The target is the DUF6876 domain-containing protein from Dyadobacter, and the binder is a minibinder of 93 residues.

Target sequence: MYTDGIKYVAQKAGAYWLIDEITFQQYHPRIKNEEFQVWTLKVDLERSTAVVTCDDGNGRILFTKPIGYTDFPLKEIKIYVVDNVILLPSEY

Starting binder sequence: SNLSDDELVELIRKVVERKGISAKELAEIGLKFAEKLGEGADKDLVATLEFFERDGSDENREEELNIIAASAVQYLTAEQILEFIAFIAEEAQ

Structure prediction before any mutation:
Amino acid sequence: MYTDGIKYVAQKAGAYWLIDEITFQQYHPRIKNEEFQVWTLKVDLERSTAVVTCDDGNGRILFTKPIGYTDFPLKEIKIYVVDNVILLPSEY
Amino acid sequence: SNLSDDELVELIRKVVERKGISAKELAEIGLKFAEKLGEGADKDLVATLEFFERDGSDENREEELNIIAASAVQYLTAEQILEFIAFIAEEAQ
Repeated sequence: MYTDGIKYVAQKAGAYWLIDEITFQQYHPRIKNEEFQVWTLKVDLERSTAVVTCDDGNGRILFTKPIGYTDFPLKEIKIYVVDNVILLPSEY
Repeated sequence: SNLSDDELVELIRKVVERKGISAKELAEIGLKFAEKLGEGADKDLVATLEFFERDGSDENREEELNIIAASAVQYLTAEQILEFIAFIAEEAQ
């Protein structure tokens, strides 16, 4: 489940793939057991590459994955998952 | 085998803090270590290190060091991580 704010960002930035990644990773035991998750996409805008990470909100990294190509238009976005709801930090 | 992933990340972070190196410098050292491993180096680890070698920042140093350390632990064996720690100490002199 995700908010209207997440829907807006995914539509405007062409980032439904990121929402899909976050959703798929909820089946990973290390991730699904965390009630509060901070997902970060860091983008190299010049090379169109990125790194996706998940942390527990305290700097403990649960997951990293390089992304070979993205046209996401910003250098960084953070997305929260709280009790299986995907939301923007401003919506928390 | 006796150390958890969190303990291994902490060991990497301790040598990094002792040497006072940046996320960009750690990524550069990591790429040299990956070259030493040859075919044993996972392509996703290499890609992650390449990202931070290019885009590592002082502003987000702590977060980026945690990501690099966690990526190393995600892709390397405990033995390789201990070798990496020794390699960091040597290269950062």

Every structure and every outcome described here was computed by a structure prediction model; nothing was measured in the laboratory.

The first candidate changed the starting design at three places: A47I in helix 3, and E63W and Q74L in helix 4. Together the edits were predicted to be very harmful, so the starting design remained the best design so far. In it, the binder's Ala47 lay against the target's Pro66, and Gln74 hydrogen-bonded to both the side chain and the backbone of the target's Thr64. Glu63 formed salt bridges with the target's Lys42 and Lys78, although the target's like-charged Glu76 was also close. The model could not place the edited binder with confidence, so its new contacts cannot be read. One likely factor is that tryptophan has no negative charge to offer the two lysines.

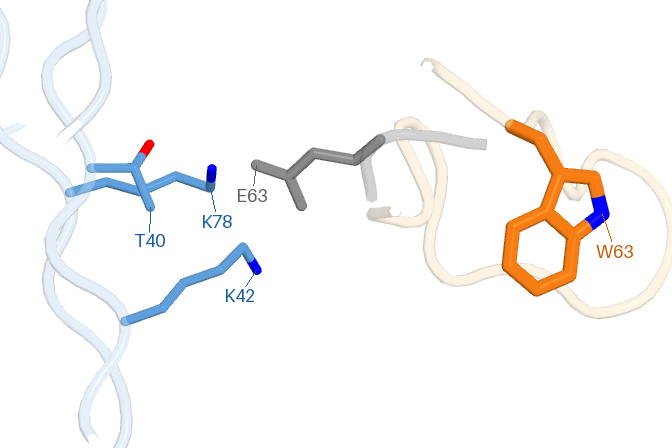
E63W laid onto the earlier design's pose, with the old side chain in gray, the new one in orange and the target's Thr40, Lys42 and Lys78 in blue. Each close-up shows one of several predicted models, with close polar atoms joined by dashes; the description keeps to bonds found in a majority of the models.

The next candidate carried D44E in helix 3, with E64P and I67T in helix 4. This set was predicted to be very harmful and was dropped. The binder's Glu44 still rested against the target's Pro66, just as Asp44 had. At position 67, isoleucine had covered the target's Lys42, Thr53 and Ile61, whereas threonine kept only Thr53. The binder's Phe52 also lost its contact with Lys42, and the binder's Asp55 moved away from the target's Asp44. Glu64 had made only a slight contact with Lys42, but proline tends to disrupt a helix, so E64P may have done damage beyond its own side chain.

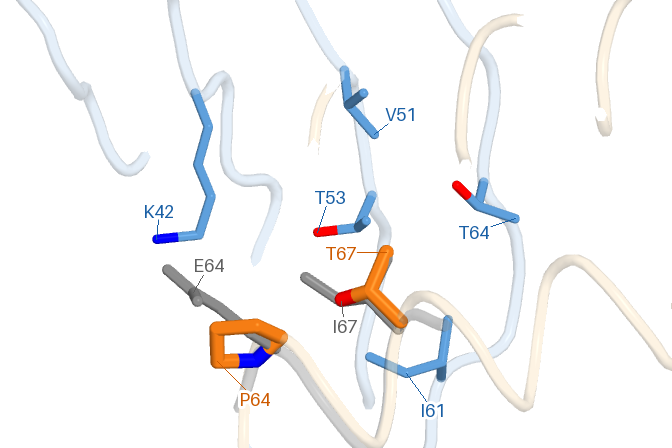
I67T and E64P, with the target's Lys42, Val51, Thr53, Ile61 and Thr64.

The third candidate combined R54L in helix 3 with A70G and Y75I in helix 4. The edits were predicted to be very harmful, and the best design so far was unchanged. Arg54 had paired with the target's Asp44 while also lying along the target's Arg47, a neighbor of like charge. Ala70 had touched the target's Ile61, and Tyr75 had made only light contact with Thr64 and Pro66. No reliable placement came back for the new side chains. Leucine cannot form a salt bridge with Asp44, which probably counted against it, but the share owed to each edit is unknown.

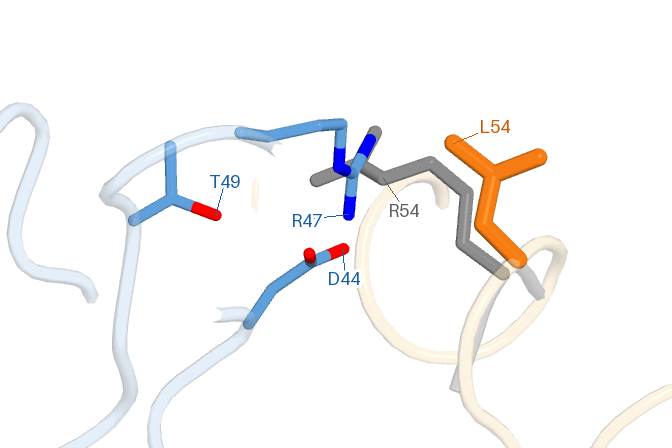
R54L, with the target's Asp44, Arg47 and Thr49.

Position 54 changed again in the following candidate, which carried R54D, E63S and E64Q. These edits were predicted to be harmful, though less severely than the earlier sets, and they were not kept. The binder's new Asp54 formed a salt bridge with the target's Arg47 but now sat close to the target's Asp44, a like charge. Ser63 kept only a faint contact with Lys42 and lost both salt bridges. The binder's Ser71 gained a hydrogen bond to Thr64, evidently too little to compensate. The likeliest reason is charge: one salt bridge was gained, but the pairings with Asp44, Lys42 and Lys78 were all lost.

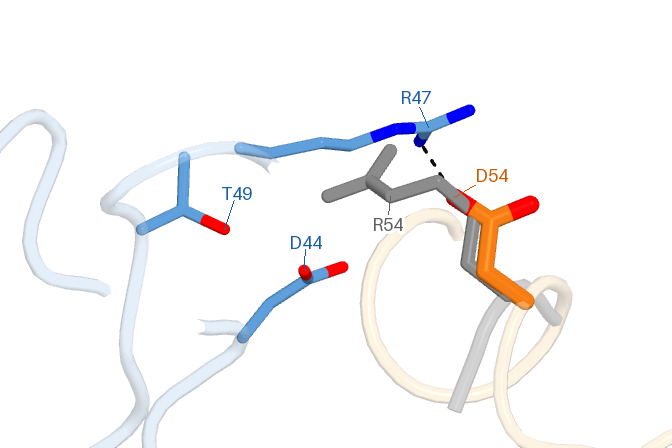
R54D, with the target's Asp44, Arg47 and Thr49.

Another candidate brought in F51N and R54Q in helix 3 and I67L in helix 4. It was predicted to be very harmful, leaving the best design so far in place. The binder's Phe51 had the broadest contact of any residue in the design, covering the target's Lys42, Val43, Asp44, Thr49, Ala50 and Val51. The edited binder had no trustworthy pose to compare with it. Asparagine is smaller and polar, so it would be expected to cover this surface poorly. Glutamine also gave up the charge that Arg54 had offered to Asp44. I67L is harder to judge, because leucine is still greasy and similar in size.

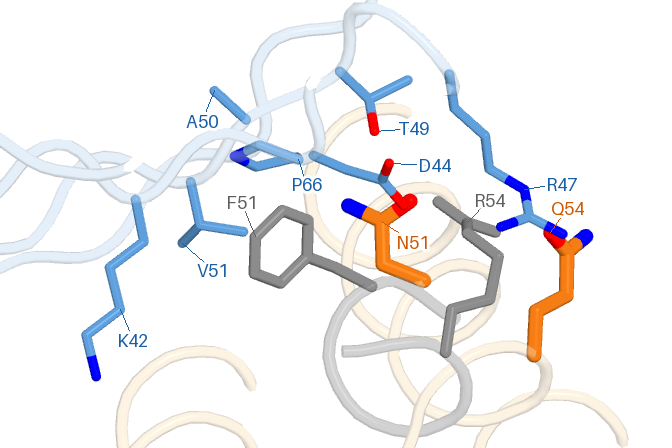
F51N and R54Q, with the target's Lys42, Asp44, Arg47, Thr49, Ala50, Val51 and Pro66.

Two arginines entered helix 3 in the next candidate, F51R and D55R, alongside E63D in helix 4. The combination was predicted to be very harmful and went no further. Phe51 was again the residue with the broad contact. The binder's Asp55 had touched the target's Asp44 despite their like charges, so an arginine there might have looked attractive on charge alone. The model gave no dependable arrangement in which to see whether that pairing formed. A plausible reason for the poor result is that F51R put a positive charge where an aromatic ring had lain partly against the target's positively charged Lys42.

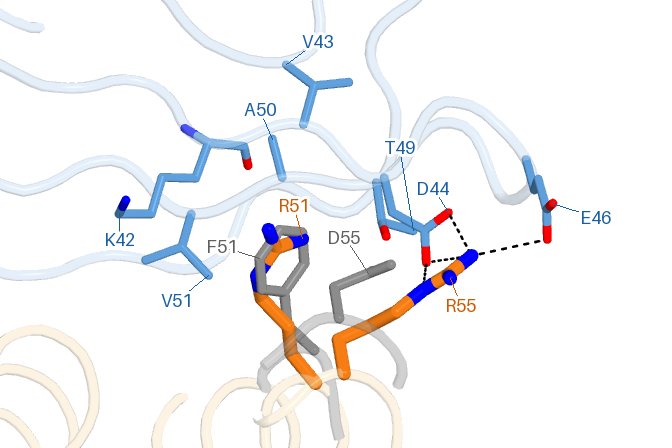
F51R and D55R, with the target's Lys42, Val43, Asp44, Glu46, Thr49, Ala50 and Val51.

The candidate after that carried A47K, I67E and Q74M. Its edits were predicted to be very harmful, and the best design so far stood. Ala47 had met the target's Pro66, Ile67 had covered Lys42, Thr53 and Ile61, and Gln74 had held Thr64 through hydrogen bonds. With the new side chains, the binder's position on the target became uncertain. Glutamate could in principle attract Lys42, but it would also bring a charge up against the greasy Ile61, which may have cost more. Methionine, for its part, lacks the amide group with which Gln74 had bonded to Thr64.

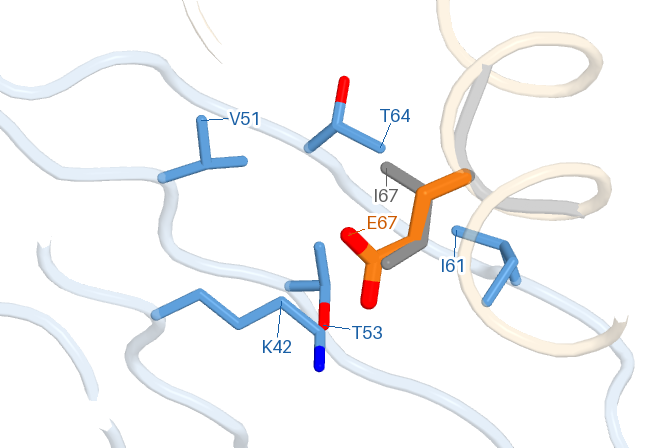
I67E laid onto the earlier design's pose, with the target's Lys42, Val51, Thr53, Ile61 and Thr64.

Helix 3 alone was altered in the next candidate, by A47D, F51E and F52Y. The three edits were predicted to be very harmful, so none was carried forward. Before the change, Ala47 touched Pro66, Phe51 covered its wide patch, and Phe52 lay against Lys42. Afterward the model had no firm view of how the binder sat. F51E is the most suspect, since it replaced a large greasy ring with a negative charge close to the target's Asp44. F52Y kept the aromatic ring and was a milder change, but nothing here tests it separately.

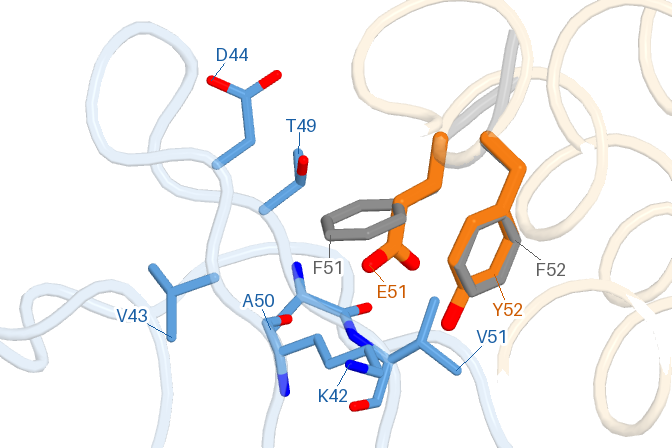
F51E and F52Y laid onto the earlier design's pose, with the target's Lys42, Val43, Asp44, Thr49, Ala50 and Val51.

D44L, R54Y and E64K made up the following candidate. They were predicted to be very harmful, and the best design so far did not change. This time the pose could be read. The binder's Leu44 kept the contact with Pro66. Tyr54 touched the target's Asp44 and Arg47 and gained a hydrogen bond to the target's Glu46, while the binder's Tyr75 gained one to the backbone of Thr64. Against these gains, Phe52 no longer touched Lys42, the binder's Asp55 left the target's Asp44, and Lys64 had no lasting contact. The new hydrogen bonds perhaps did not replace the charge pairing between Arg54 and Asp44.

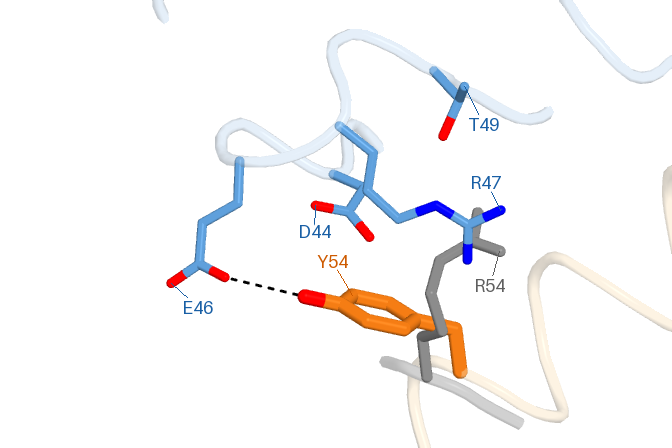
R54Y, with the target's Asp44, Glu46, Arg47 and Thr49.

Helix 1 was edited for the first time in a candidate with D6A, D44N and E63D. It was predicted to be very harmful and was set aside. The binder's Asp6 had formed salt bridges with the target's Arg30 and Arg60; Ala6 reached neither, although the neighboring Asp5 picked up Arg30. Asp63 kept the salt bridge with Lys42 but lost the one with Lys78, perhaps because aspartate is shorter than glutamate. Asn44 still met Pro66. The binder's Asp55 gained a salt bridge with the target's Lys75, and Tyr75 gained a hydrogen bond to the backbone of Thr64. The binder's Asn66, however, lost its hydrogen bond to the backbone of Gly59 and its contact with Ile61.

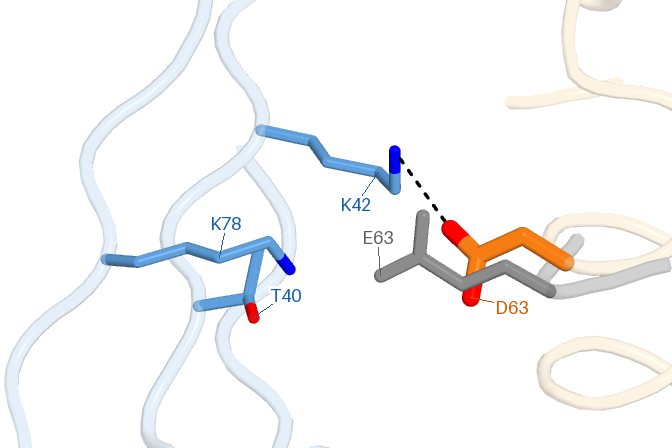
E63D, with the target's Thr40, Lys42 and Lys78.

The next candidate again worked only in helix 3, with D44L, F51L and D55N. The edits were predicted to be very harmful, and the starting design was still the best. Leu44 held on to Pro66, and the binder's Asn55 turned an uneasy neighbor into a partner by hydrogen-bonding to the target's Asp44. Leu51, by contrast, touched only Ala50 out of the six residues Phe51 had covered. Leucine is greasy but smaller and not aromatic, so the lost coverage is a reasonable explanation. Asn66 also lost its contacts with Gly59 and Ile61.

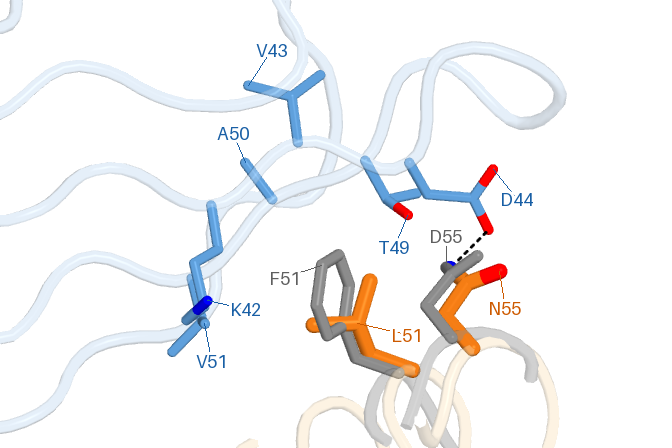
F51L and D55N, with the target's Lys42, Val43, Asp44, Thr49, Ala50 and Val51.

A47Y, E63W and S71L came next. This candidate was predicted to be very harmful and was not adopted. Ala47 is a small residue beside Pro66, Ser71 had barely reached Thr64, and Glu63 was still paired with Lys42 and Lys78. The edited binder had no settled pose, so the fate of these contacts is unknown. All three replacements were much larger than the originals, and crowding may have played a part, along with the loss of Glu63's charge.

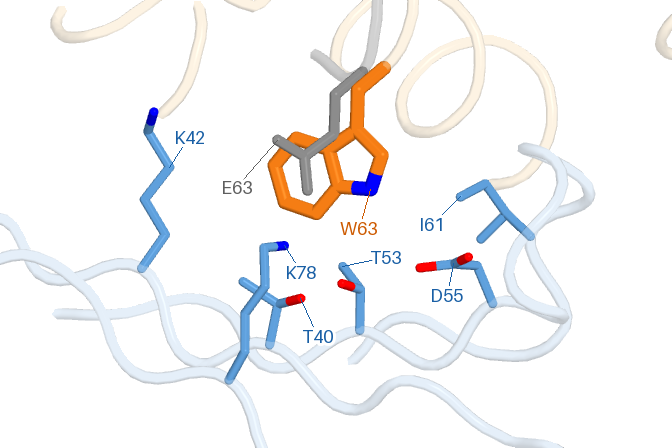
E63W, with the target's Thr40, Lys42, Thr53, Asp55, Ile61 and Lys78.

The candidate that followed carried E28K in helix 2, T48I in helix 3 and D58E in a loop. Its edits were predicted to be helpful, and it became the best design so far, with all three carried forward. Positions 28 and 58 had no lasting contact with the target before or after. Thr48 had only grazed the target's Val51 and Pro66, whereas Ile48 lay firmly against both and also covered Thr64 and Lys65. Ser71 and Tyr75 gained hydrogen bonds to Thr64, Tyr75 to its backbone. The larger, greasier isoleucine is the likeliest source of the gain, though the edits were not tried separately.

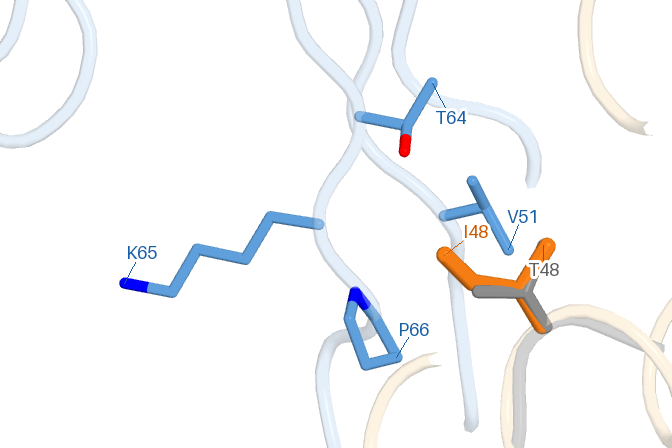
T48I, with the target's Val51, Thr64, Lys65 and Pro66.

Working from that new best, the next candidate introduced F51L, E63P and I67S. They were predicted to be very harmful, so the design with Ile48 was retained. Phe51 still covered Lys42, Val43, Asp44, Ala50 and Val51, and Glu63 and Ile67 kept their earlier partners. No confident arrangement emerged for the edited binder. Each change removed something useful: aromatic bulk at 51, negative charge at 63 and greasy surface at 67. Proline within helix 4 may also have disturbed the helix itself.

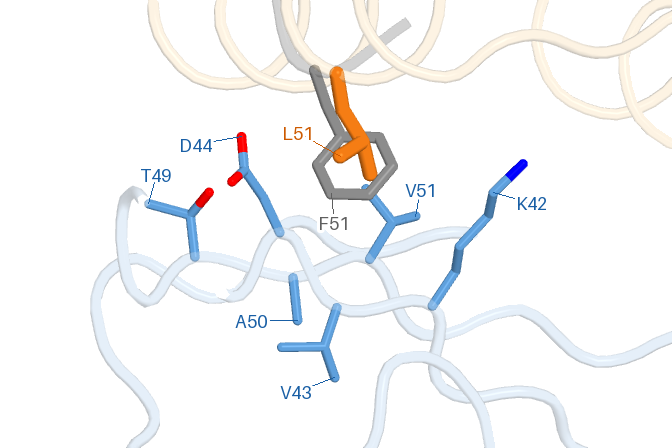
F51L, with the target's Lys42, Val43, Asp44, Thr49, Ala50 and Val51.

D6E, D44R and F52S were then combined. The set was predicted to be very harmful and was discarded. Glu6 reproduced everything Asp6 had done, with salt bridges to Arg30 and Arg60, and Asp5 added another to Arg30. Arg44 still touched Pro66. Ser52, though, lost the contact with Lys42, Ile48 no longer covered Lys65, and the binder's Asp55 left the target's Asp44. Serine is probably too small and polar to stand in for phenylalanine at position 52, but these contacts alone do not fully account for so large a drop.

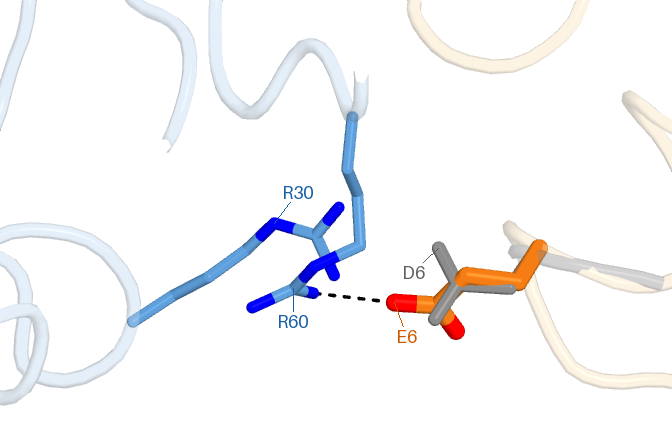
D6E, with the target's Arg30 and Arg60.

D44N, D55N and I67V formed another candidate. Together they were predicted to be harmless, neither better nor worse in any clear way, and the best design so far was kept. Asn44 held Pro66, and the binder's Asn55 hydrogen-bonded to the target's Asp44. Val67 kept Thr53 and Ile61 but lost Lys42. Ile48 no longer met Thr64, and Glu63 lay less closely along Lys42. Valine is greasy like isoleucine, only slightly smaller, which may be why this change was tolerated.

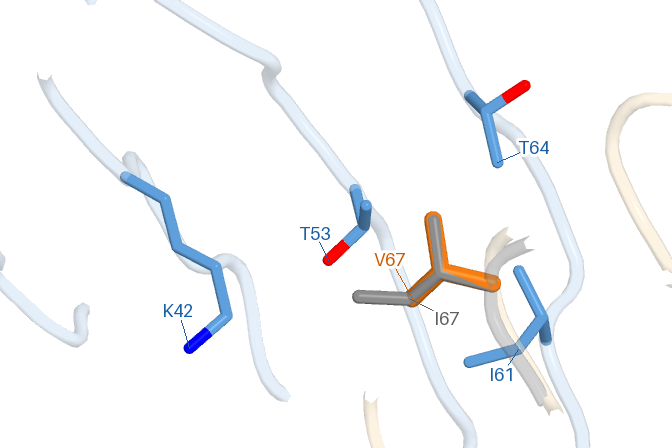
I67V, with the target's Lys42, Thr53, Ile61 and Thr64.

The next candidate paired D55N in helix 3 with two edits in helix 5, I81T and A89E. The edits were predicted to be helpful, and this candidate became the best design so far, all three changes included. Positions 81 and 89 had no lasting contact with the target in either version. At position 55, the binder's aspartate had faced the target's Asp44 with like charge; asparagine stayed in touch and added a hydrogen bond. Removing that repulsion is a sensible explanation, but a contribution from the helix 5 edits cannot be excluded.

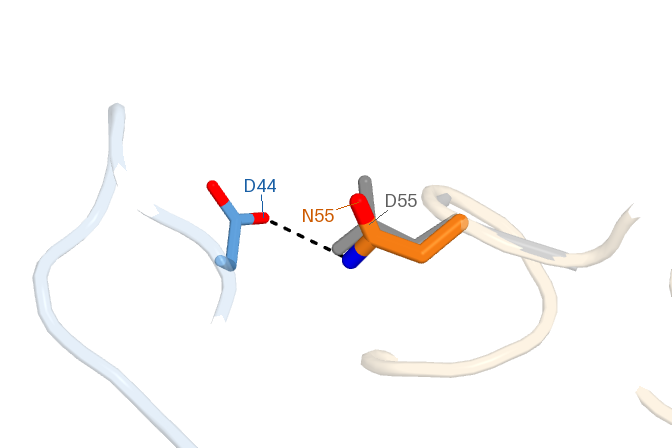
D55N, with the target's Asp44.

The last candidate carried I48K, E63G and Y75F. It was predicted to be very harmful, and the best design so far was left as it was. Lys48 kept Val51 and Pro66 and formed a hydrogen bond to Thr64, but no longer covered Lys65. Gly63 lost every contact Glu63 had made. Phe75 lost the hydrogen bond to the backbone of Thr64, Gln74 lost both of its own, and Ile67 let go of Lys42. Glycine has no side chain with which to pair with Lys42 and Lys78, which probably weighed heavily.

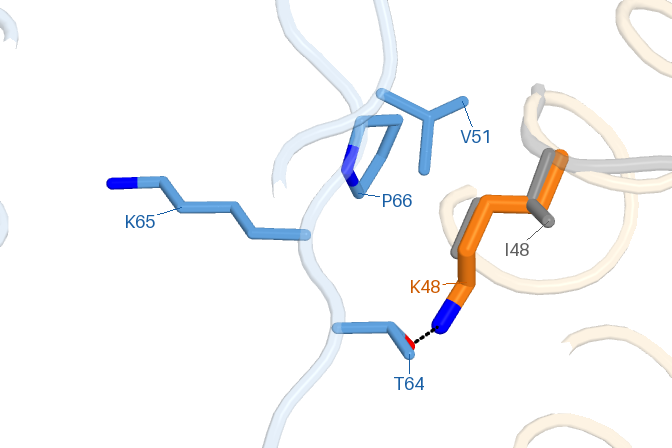
I48K, with the target's Val51, Thr64, Lys65 and Pro66.

The overall best was therefore the design carrying E28K, T48I, D55N, D58E, I81T and A89E, predicted to be better than the starting design, with a confident interface.

Final binder sequence: SNLSDDELVELIRKVVERKGISAKELAKIGLKFAEKLGEGADKDLVAILEFFERNGSEENREEELNIIAASAVQYLTAEQTLEFIAFIEEEAQ

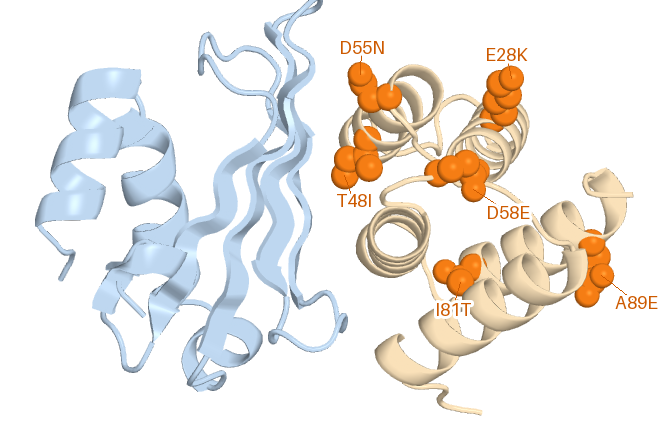
The whole final complex, with the target in pale blue, the binder in pale orange and the side chains that differ from the start as orange spheres.

Because edits always came in threes, what follows is what the predictions favor, not a set of proven rules. The center of the interface wants a large aromatic residue at binder position 51, over the target's Lys42 to Asp44 and Ala50 to Val51. Asparagine, arginine, glutamate and leucine all appeared there only in very harmful sets. Beside it, position 48 favors a greasy side chain such as isoleucine against Val51, Thr64, Lys65 and Pro66. Position 67 also favors a greasy residue: isoleucine served well and valine was tolerated, while sets with polar or charged replacements fared badly. So did one with leucine, for reasons that remain unclear.

Around this core, charges should match. Glutamate at 63 suits Lys42 and Lys78, and no set that replaced it did well. Arginine at 54 suits the target's Asp44, and an acid at position 6 suits Arg30 and Arg60. At position 55, asparagine looks better than aspartate, since it can bond to the target's Asp44 without repelling it. Position 44 kept its contact with Pro66 whatever was placed there, so it seems less demanding, and asparagine was tolerated.

Smaller roles deserve care too. Gln74 and Tyr75 are worth keeping for their hydrogen bonds to Thr64, and Phe52 for its contact with Lys42. Ala47 is best left small, as no larger residue there came through well. The things to avoid are polar or charged residues in the greasy center, like charges facing each other, and proline in helix 4.